# Mutating a nanobody against a bacterial 4Fe-4S domain protein

The starting design was a nanobody modelled against a divergent 4Fe-4S mono-cluster domain-containing protein from Macrococcus. Every structure and outcome here came from prediction, and none was measured.

Target: MSKSYRNKDITVHFEASRCIHATECVRGLPQVFDVDKRPWINVDNASKEDITEVIMRCPSGALTFTREDHFMESYPTTVIRTGPDDELYVKGNIELHHNGEMLYLNRAALKPQGNQLFYTKSLADREDKTAYYKS

Starting nanobody: QVQLVETGGGLVQPGGSLRLSCTASGFTLSTYFMTWYRQAPGKQRELVAVIWSEDDDTNYTDSVRGRFTISRDNTKNMVYLQMNSLKPEDTAVYYCNVFLRRSWGQGTQVTVSS

Computed backbone of the complex, before any changes:
Amino acid sequence: MSKSYRNKDITVHFEASRCIHATECVRGLPQVFDVDKRPWINVDNASKEDITEVIMRCPSGALTFTREDHFMESYPTTVIRTGPDDELYVKGNIELHHNGEMLYLNRAALKPQGNQLFYTKSLADREDKTAYYKS
Amino acid sequence: QVQLVETGGGLVQPGGSLRLSCTASGFTLSTYFMTWYRQAPGKQRELVAVIWSEDDDTNYTDSVRGRFTISRDNTKNMVYLQMNSLKPEDTAVYYCNVFLRRSWGQGTQVTVSS
């Protein structure tokens, strides 16, 4: 369940089913990410670099991007961090195999359970005030 | 804080239909990115349908595509989920939600059994 928001420099992709409401986007660039506007993502309101940086803070990977200058998200090390609800936050260059299918991704929140793969609980529903990671 | 109320759940046989309704107090639903989620016993809550704020376009998870329809009625300030050709695997508590704004309501139980 996705939508894309584009200008000449960047396309922002939003996959609603993966959003865990971490709110990094609306807090990091409120002029770009504003739930009270139509559209709620306005890519003309910041540079492609600033948009890219904020998107890369999205822990679930619900936000991704494609840049016209061919900048690619990539990491030298894959980092996995546990969350307080037994979820895993993964950040890296990841090839994920699940139920005979393969996904390539850079950021995800995972909690495999039967045929479910992604963590889907809204962080707004948790009473944890520290962070989405178990620190 | 927005309060959302889901109604229209019930017990239905396989192949049956239900229409769920979502209302809110204190704000206009028709201007927002609205979603329906469901949670089956022992499973995580999953996104089922979305109606996008910018163009009222709709998307669905694969397991319900062609059977479920999300819609809104601006005159009644309501969002709906029409569920047709119901299957036992559709049994869940169904929740509506405003994107990024609010905690979940009580939900409405849908039970599909023969």
């Amino acid at each position: 369940m996705s939508k894309s928001y584009r200008n000449k420099d960047i396309t922002v992709h939003f996959e609603a089913s993966r959003c865990i409401h971490a709110t990094e986007c609306v807090r990091g660039l409120p002029q770009v990410f504003d739930v009270d506007k139509r559209p709620w993502i306005n890519v003309d309101n910041a540079s492609k670099e600033d948009i890219t940086e904020v998107i890369m803070r999205c822990p679930s990977g619900a936000l991704t991007f494609t840049r016209e200058d061919h900048f690619m998200e990539s990491y030298p090390t894959t980092v996995i961090r546990t969350g307080p609800d037994d979820e895993l936050y993964v950040k890296g260059n990841i090839e994920l195999h699940h139920n005979g299918e393969m996904l390539y991704l850079n950021r995800a929140a995972l909690k495999p359970q039967g045929n479910q793969l992604f963590y889907t609980k809204s962080l707004a529903d948790r009473e944890d005030k520290t962070a989405y990671y178990k620190s | 804080q927005v309060q959302l109320v889901e109604t229209g759940g019930g017990l239905v046989q396989p192949g049956g239909s239900l229409r769920l309704s979502c209302t809110a107090s204190g704000f206009t639903l028709s201007t927002y990115f609205m979603t329906w989620y469901r949670q089956a016993p022992g499973k995580q809550r999953e996104l089922v349908a979305v109606i996008w704020s910018e163009d009222d376009d709709t998307n669905y998870t694969d397991s319900v595509r062609g059977r479920f329809t999300i819609s809104r009625d601006n005159t009644k300030n309501m969002v709906y989920l029409q569920m047709n050709s119901l299957k036992p695997e559709d049994t869940a508590v169904y929740y509506c939600n405003v994107f990024l704004r609010r905690s979940w309501g009580q939900g409405t139980q849908v039970t599909v059994s023969s």

Residues are numbered sequentially along each chain, not by an antibody scheme.

The nanobody sat on the target using both its binding loops (CDRs) and its framework. CDR1 reached the target's Phe14 and Asp36, CDR2 lay along the target's N-terminus and its Arg38 loop, and CDR3 covered a patch around target His21, Val35 and Trp40. Framework residues Gln44 and Arg45 hydrogen-bonded to target Thr120.

## 1. Leu100 to Tyr, Arg101 to Ile

In CDR3, Leu100 rested against target His21 and Val35, and Arg101 formed a salt bridge with target Asp36. Replacing them was expected to hurt. Tyr100 met target Thr23 and Val35, and Ile101 took over His21, but this packing probably could not repay the lost salt bridge. The starting design remained the current lead.

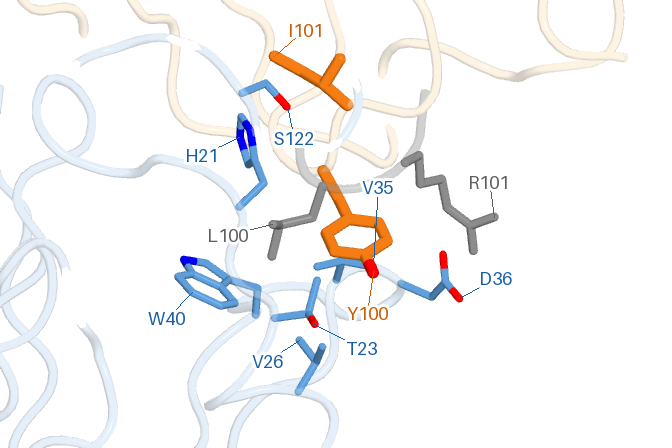
Leu100 to Tyr and Arg101 to Ile near target His21, Val35 and Asp36, with old side chains gray, new ones orange and target residues blue. These views use one predicted model apiece and draw its polar contacts as dashes; only those that persist from model to model count as bonds in the text.

## 2. Thr31 to Arg, Arg101 to Ser

Thr31 in CDR1 only grazed target Arg38, while Arg101 paired with target Asp36. These mutations were expected to make little difference and were not kept. Backbone hydrogen bonds appeared to target Arg38 and Tyr133, perhaps offset by losing the salt bridge and placing Arg31 near the target's positive Arg38 and Lys134.

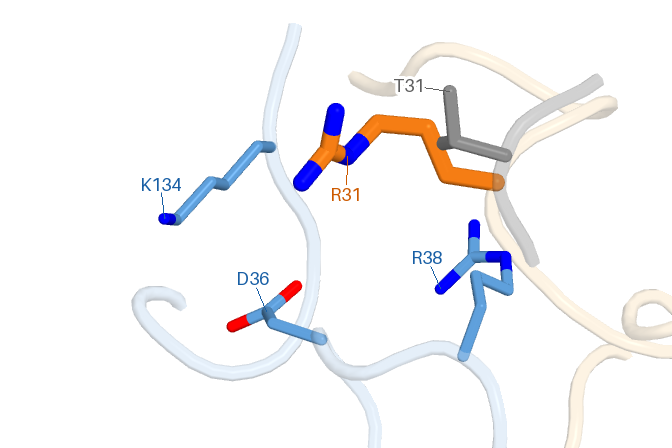
Thr31 to Arg beside target Asp36, Arg38 and Lys134.

## 3. Asp55 to Tyr, Leu100 to Ser

Asp55 in CDR2 made a salt bridge with target Lys3, and Leu100 touched target His21 and Val35. This pair was expected to hurt badly. The nanobody could not be placed reliably, possibly because a charge pair and a hydrophobic contact were removed together.

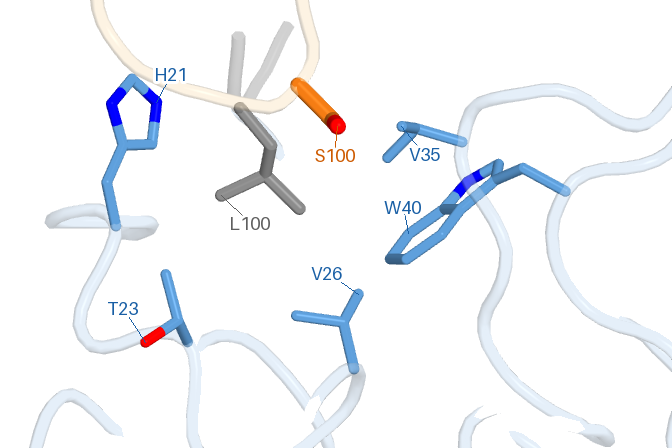
Leu100 to Ser, overlaid on the earlier pose near target His21, Val35 and Trp40.

## 4. Ser53 to Glu

Ser53 in CDR2 offered just a backbone hydrogen bond to target Arg38. Glutamate was expected to help, and this design became the current lead. Glu53 kept that bond, lay along target Arg38, Pro39 and Trp40, and hydrogen-bonded to the Trp40 backbone. Its longer reach apparently outweighed neighboring Glu54 losing contact with target Tyr5.

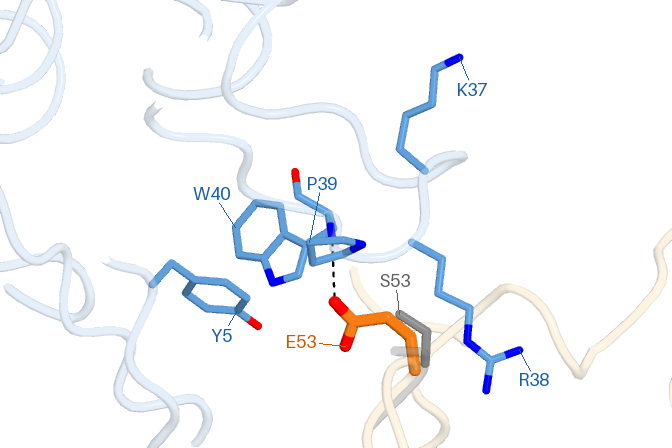
Ser53 to Glu beside target Arg38, Pro39 and Trp40.

## 5. Glu53 to Gln, Asp57 to Asn

Glu53 held the target's Arg38 loop, while Asp57, also in CDR2, now only brushed target Lys3. Turning both acids into amides was expected to hurt. Gln53 still hydrogen-bonded to the loop, and Asn57 stayed marginal. Negative charge may matter beside these basic target residues, though neither mutation was tried alone.

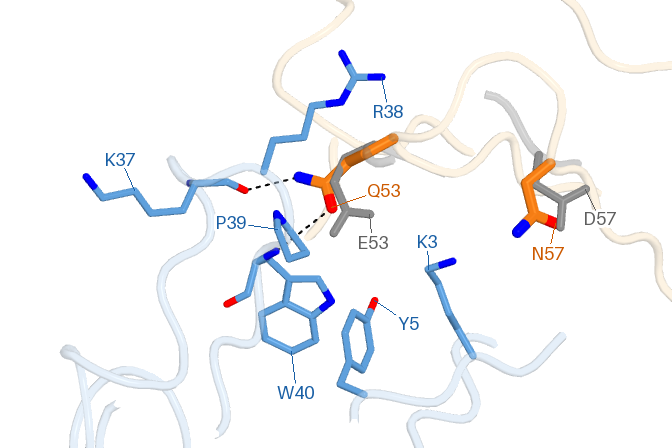
Glu53 to Gln and Asp57 to Asn near target Lys3, Lys37, Arg38 and Trp40.

## 6. Glu54 to Pro, Leu100 to Met

Glu54 leaned on target Pro39, and Leu100 on target His21 and Val35. Together, the mutations were expected to hurt considerably. Met100 kept leucine's partners, but Pro54 hardly reached the target and Glu53 lost its backbone bond to Arg38. Proline's rigid backbone may have distorted CDR2.

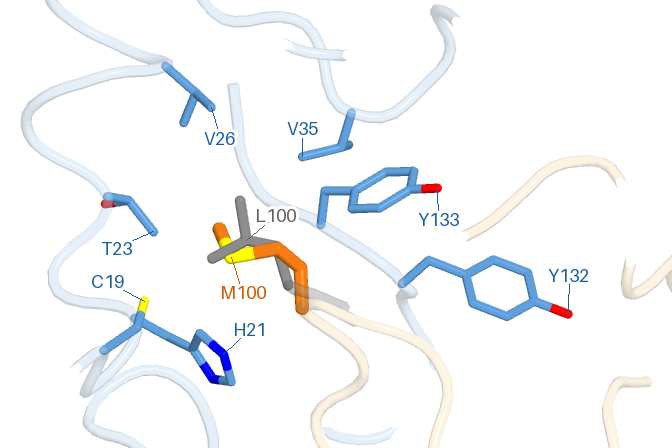
Leu100 to Met near target Cys19, His21 and Val35.

## 7. Asn59 to Ile

Asn59 in CDR2 sat against target Met1. This mutation alone was expected to hurt severely, and no dependable binding position emerged. A branched, nonpolar side chain may fit poorly here, although the original contact does not explain so large an effect.

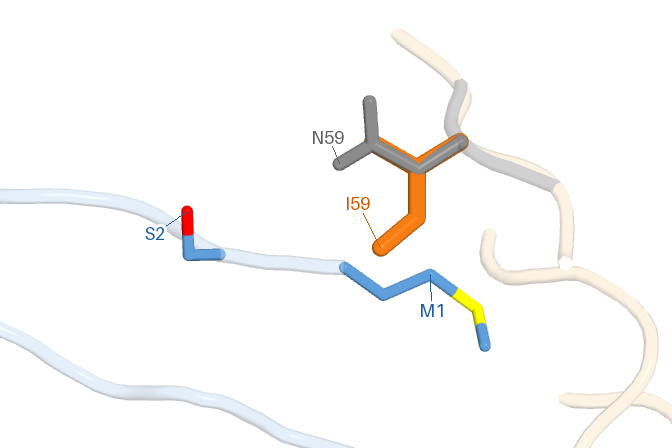
Asn59 to Ile, overlaid on the earlier pose beside target Met1 and Ser2.

## 8. Phe33 to Leu, Phe99 to Thr

Phe33 in CDR1 and Phe99 in CDR3 both touched target Phe14 and Trp40, and Phe99 also reached Cys19 and Val35. Shrinking them was expected to help, so both mutations joined Glu53 in the current lead.

Leu33 retained target Phe14, while Thr99 made only glancing contact. Nearby, Leu100 traded target His21 for Cys25, and Arg101 gained a backbone hydrogen bond to His21. Removing the rings plausibly let CDR3 settle differently.

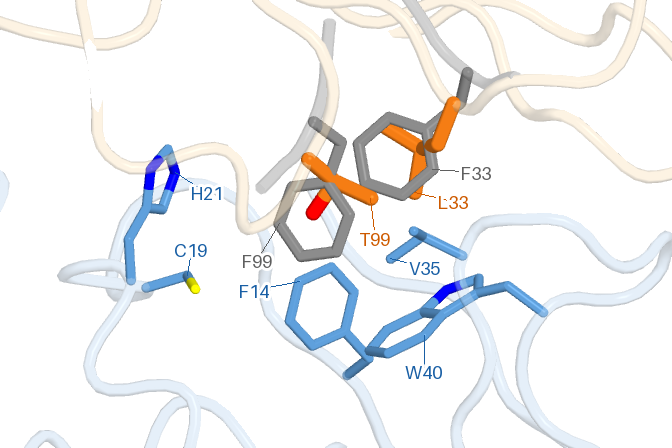
Phe33 to Leu and Phe99 to Thr near target Phe14, Val35 and Trp40.

## 9. Asn59 to Leu, Leu100 to Tyr

Asn59 still touched target Met1, and Leu100 now nestled among target Cys25, Val35 and Trp40. Changing both was expected to hurt greatly, leaving the placement uncertain. Either could be responsible, since each echoed an earlier unfavorable design.

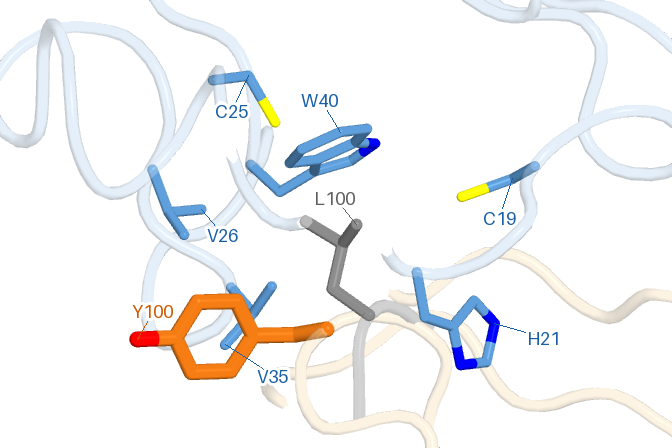
Leu100 to Tyr, overlaid on the earlier pose near target Cys25, Val35 and Trp40.

## 10. Leu100 to Val, Arg101 to His

Leu100 occupied that same hydrophobic patch, next to the backbone bond between Arg101 and target His21. These mutations were expected to hurt a great deal. No trustworthy complex resulted, so it is only a guess that valine was too short for the patch.

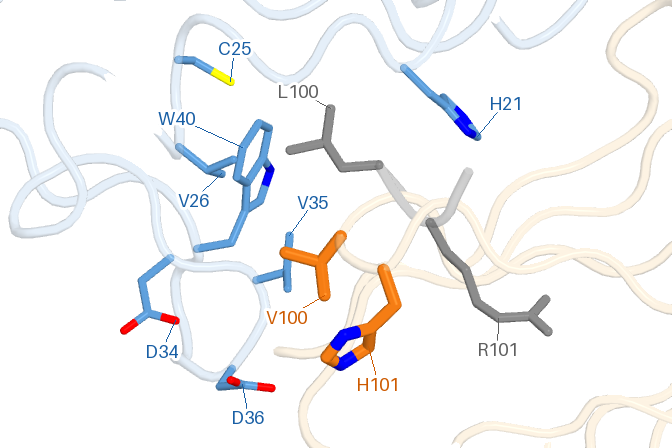
Leu100 to Val and Arg101 to His, overlaid on the earlier pose near target His21, Val35 and Asp36.

## 11. Thr31 to Tyr, Leu100 to Ile

Thr31 skimmed target Lys37, while Leu100 contacted target Cys25, Val35 and Trp40. The combination was expected to hurt sharply and gave no clear binding arrangement. Isoleucine matches leucine in size, so branching may matter, though the bulky Tyr31 could equally be to blame.

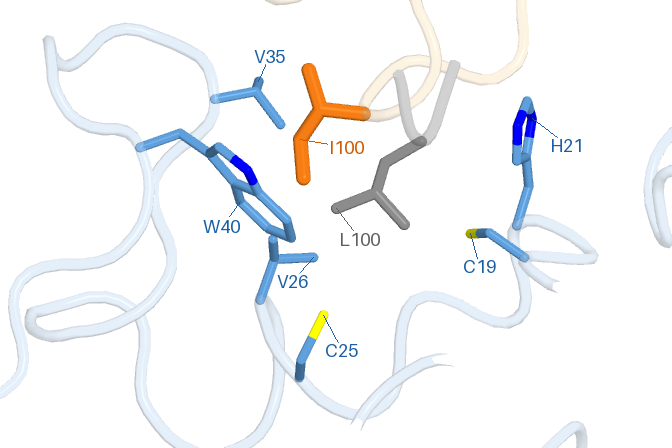
Leu100 to Ile, overlaid on the earlier pose near target Cys25, Val35 and Trp40.

## 12. Leu33 to Tyr, Arg102 to Ile

Leu33 touched target Phe14. Arg102 in CDR3 lay across target His21, Thr23 and Ala124, hydrogen-bonding to His21 and Ser122 despite the target's positive Arg27 nearby. The mutations were expected to hurt. Tyr33 added target Trp40, but Glu53 stopped packing there and Ile102 lacked arginine's hydrogen bonds. Those losses likely outweighed any relief from charge repulsion.

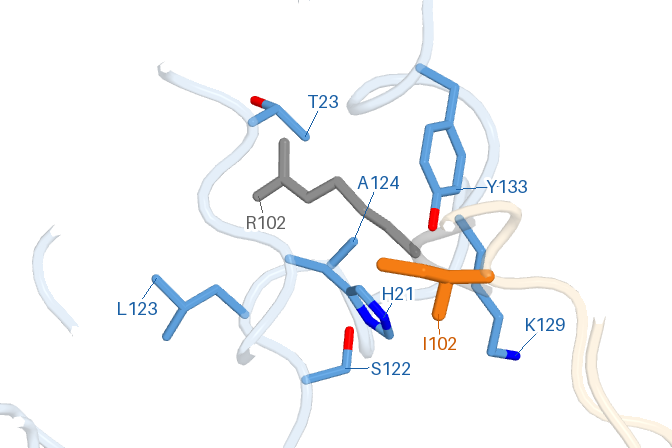
Arg102 to Ile near target His21, Thr23, Ser122 and Ala124.

## 13. Leu33 to Tyr, Ser103 to Val

Leu33 lay against target Phe14, and Ser103 in CDR3 scarcely reached target Ala124. This pairing was expected to hurt heavily. Val103 found no lasting contact, and Tyr33 again reached target Trp40, while Leu100 lost target Cys25 and Asp57 lost its bridge to target Lys3. Restoring a ring at 33 may have partly undone the rearrangement in design 8.

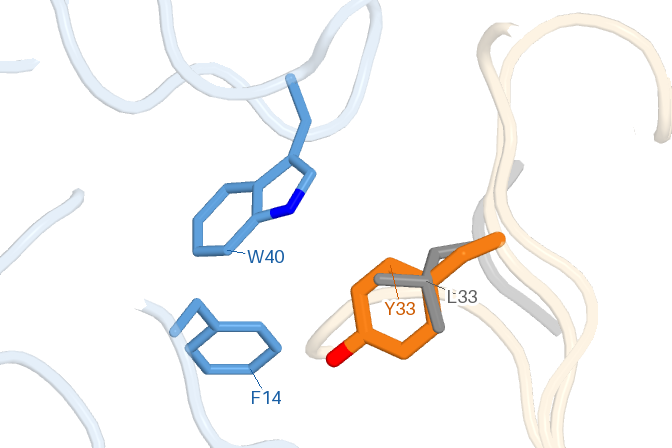
Leu33 to Tyr beside target Phe14 and Trp40.

## 14. Tyr32 to Val, Glu53 to Ile

Tyr32 in CDR1 touched target Val35 and hydrogen-bonded to Asp36, while Glu53 bonded to target Tyr5, Arg38 and Trp40. Making both aliphatic was expected to hurt substantially. Val32 met target Val35 and Trp40, and Ile53 only Arg38. The vanished hydrogen bonds are the likeliest cause.

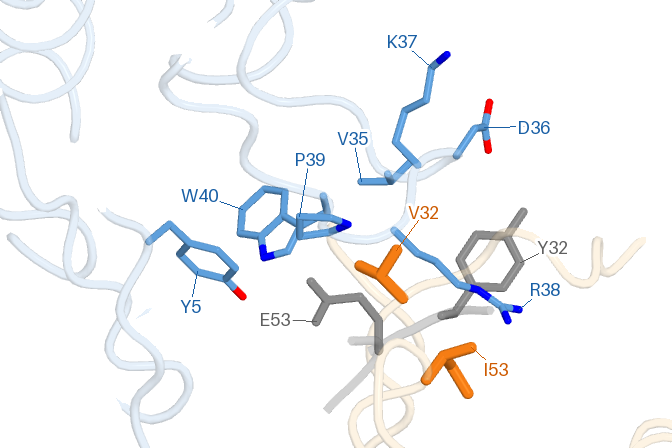
Tyr32 to Val and Glu53 to Ile near target Asp36, Arg38 and Trp40.

## 15. Glu54 to Leu, Arg102 to Lys

Glu54 contacted target Arg38 and Pro39, and Arg102 spanned target His21 and Ala124. These swaps were expected to hurt badly, and the binding position was unresolved. Losing an acid near Arg38, or arginine's broader hydrogen-bonding group, could have contributed.

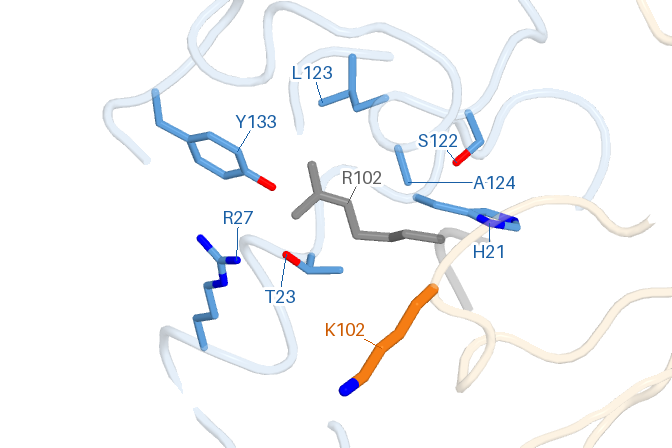
Arg102 to Lys, overlaid on the earlier pose near target His21, Arg27 and Ala124.

## 16. Asp57 to Glu

Asp57 formed a salt bridge with target Lys3. Lengthening it by one carbon was expected to hurt severely. No reliable complex was predicted, and with the charge preserved, the contacts offer no clear explanation. Design 8 stayed the current lead.

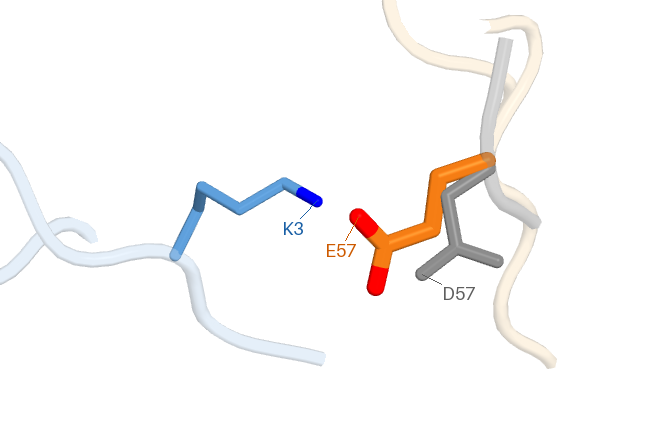
Asp57 to Glu, overlaid on the earlier pose beside target Lys3.

## 17. Asp57 to Glu, Thr99 to Ile

Asp57 paired with target Lys3, while Thr99 lightly brushed target Phe14 and Val35. Together, the mutations were expected to help, and both entered the current lead. Glu57 kept the salt bridge, and Ile99 settled against Phe14 as Leu33 lost that contact. Only Ile99 separated this design from the previous one, so it accounts for the turnaround, probably by adding hydrophobic contact without a ring's bulk.

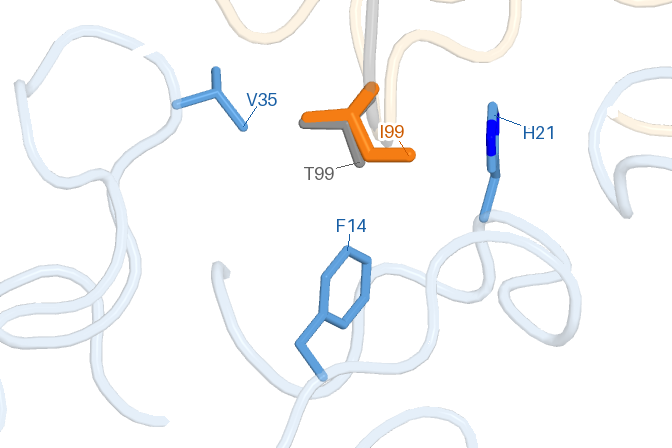
Thr99 to Ile near target Phe14, His21 and Val35.

## What this target wants from a binder

Design 17 was the best overall and was predicted to bind far better than the start. It carried Phe33 to Leu, Ser53 to Glu, Asp57 to Glu and Phe99 to Ile.

Final nanobody: QVQLVETGGGLVQPGGSLRLSCTASGFTLSTYLMTWYRQAPGKQRELVAVIWEEDDETNYTDSVRGRFTISRDNTKNMVYLQMNSLKPEDTAVYYCNVILRRSWGQGTQVTVSS

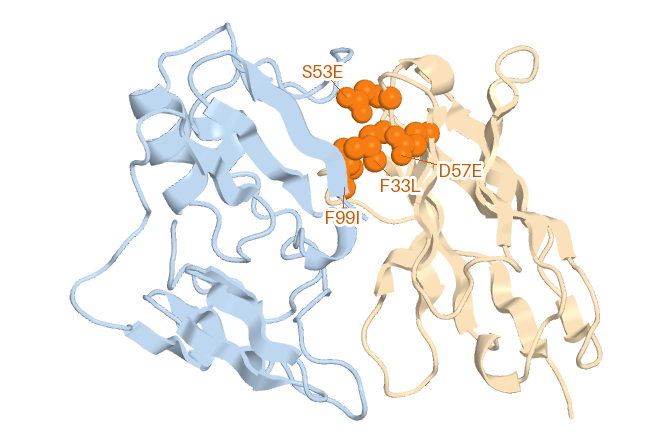
The final complex, with the target pale blue, the nanobody pale orange and side chains that differ from the start as orange spheres.

The predictions favor an acidic CDR2, with Glu53 along the target's Arg38 to Trp40 stretch and acids at 55 and 57 facing target Lys3. Around target Phe14, Val35 and Trp40, they favor medium-sized aliphatic side chains: Leu33, Ile99 and Leu100. The best design also kept Tyr32 bonded to target Asp36, Trp52 on target Phe14, Arg102 across target His21, and the framework contacts of Gln44 and Arg45.

They argue against restoring rings at 33 and 99, putting hydrophobic residues at 59, or stripping the hydrogen bonds at 32 and 53. Every design that replaced Glu54, Leu100 or Arg102 was expected to hurt, though always alongside another mutation. Even conservative swaps call for care, since Glu57 was favored only in the company of Ile99.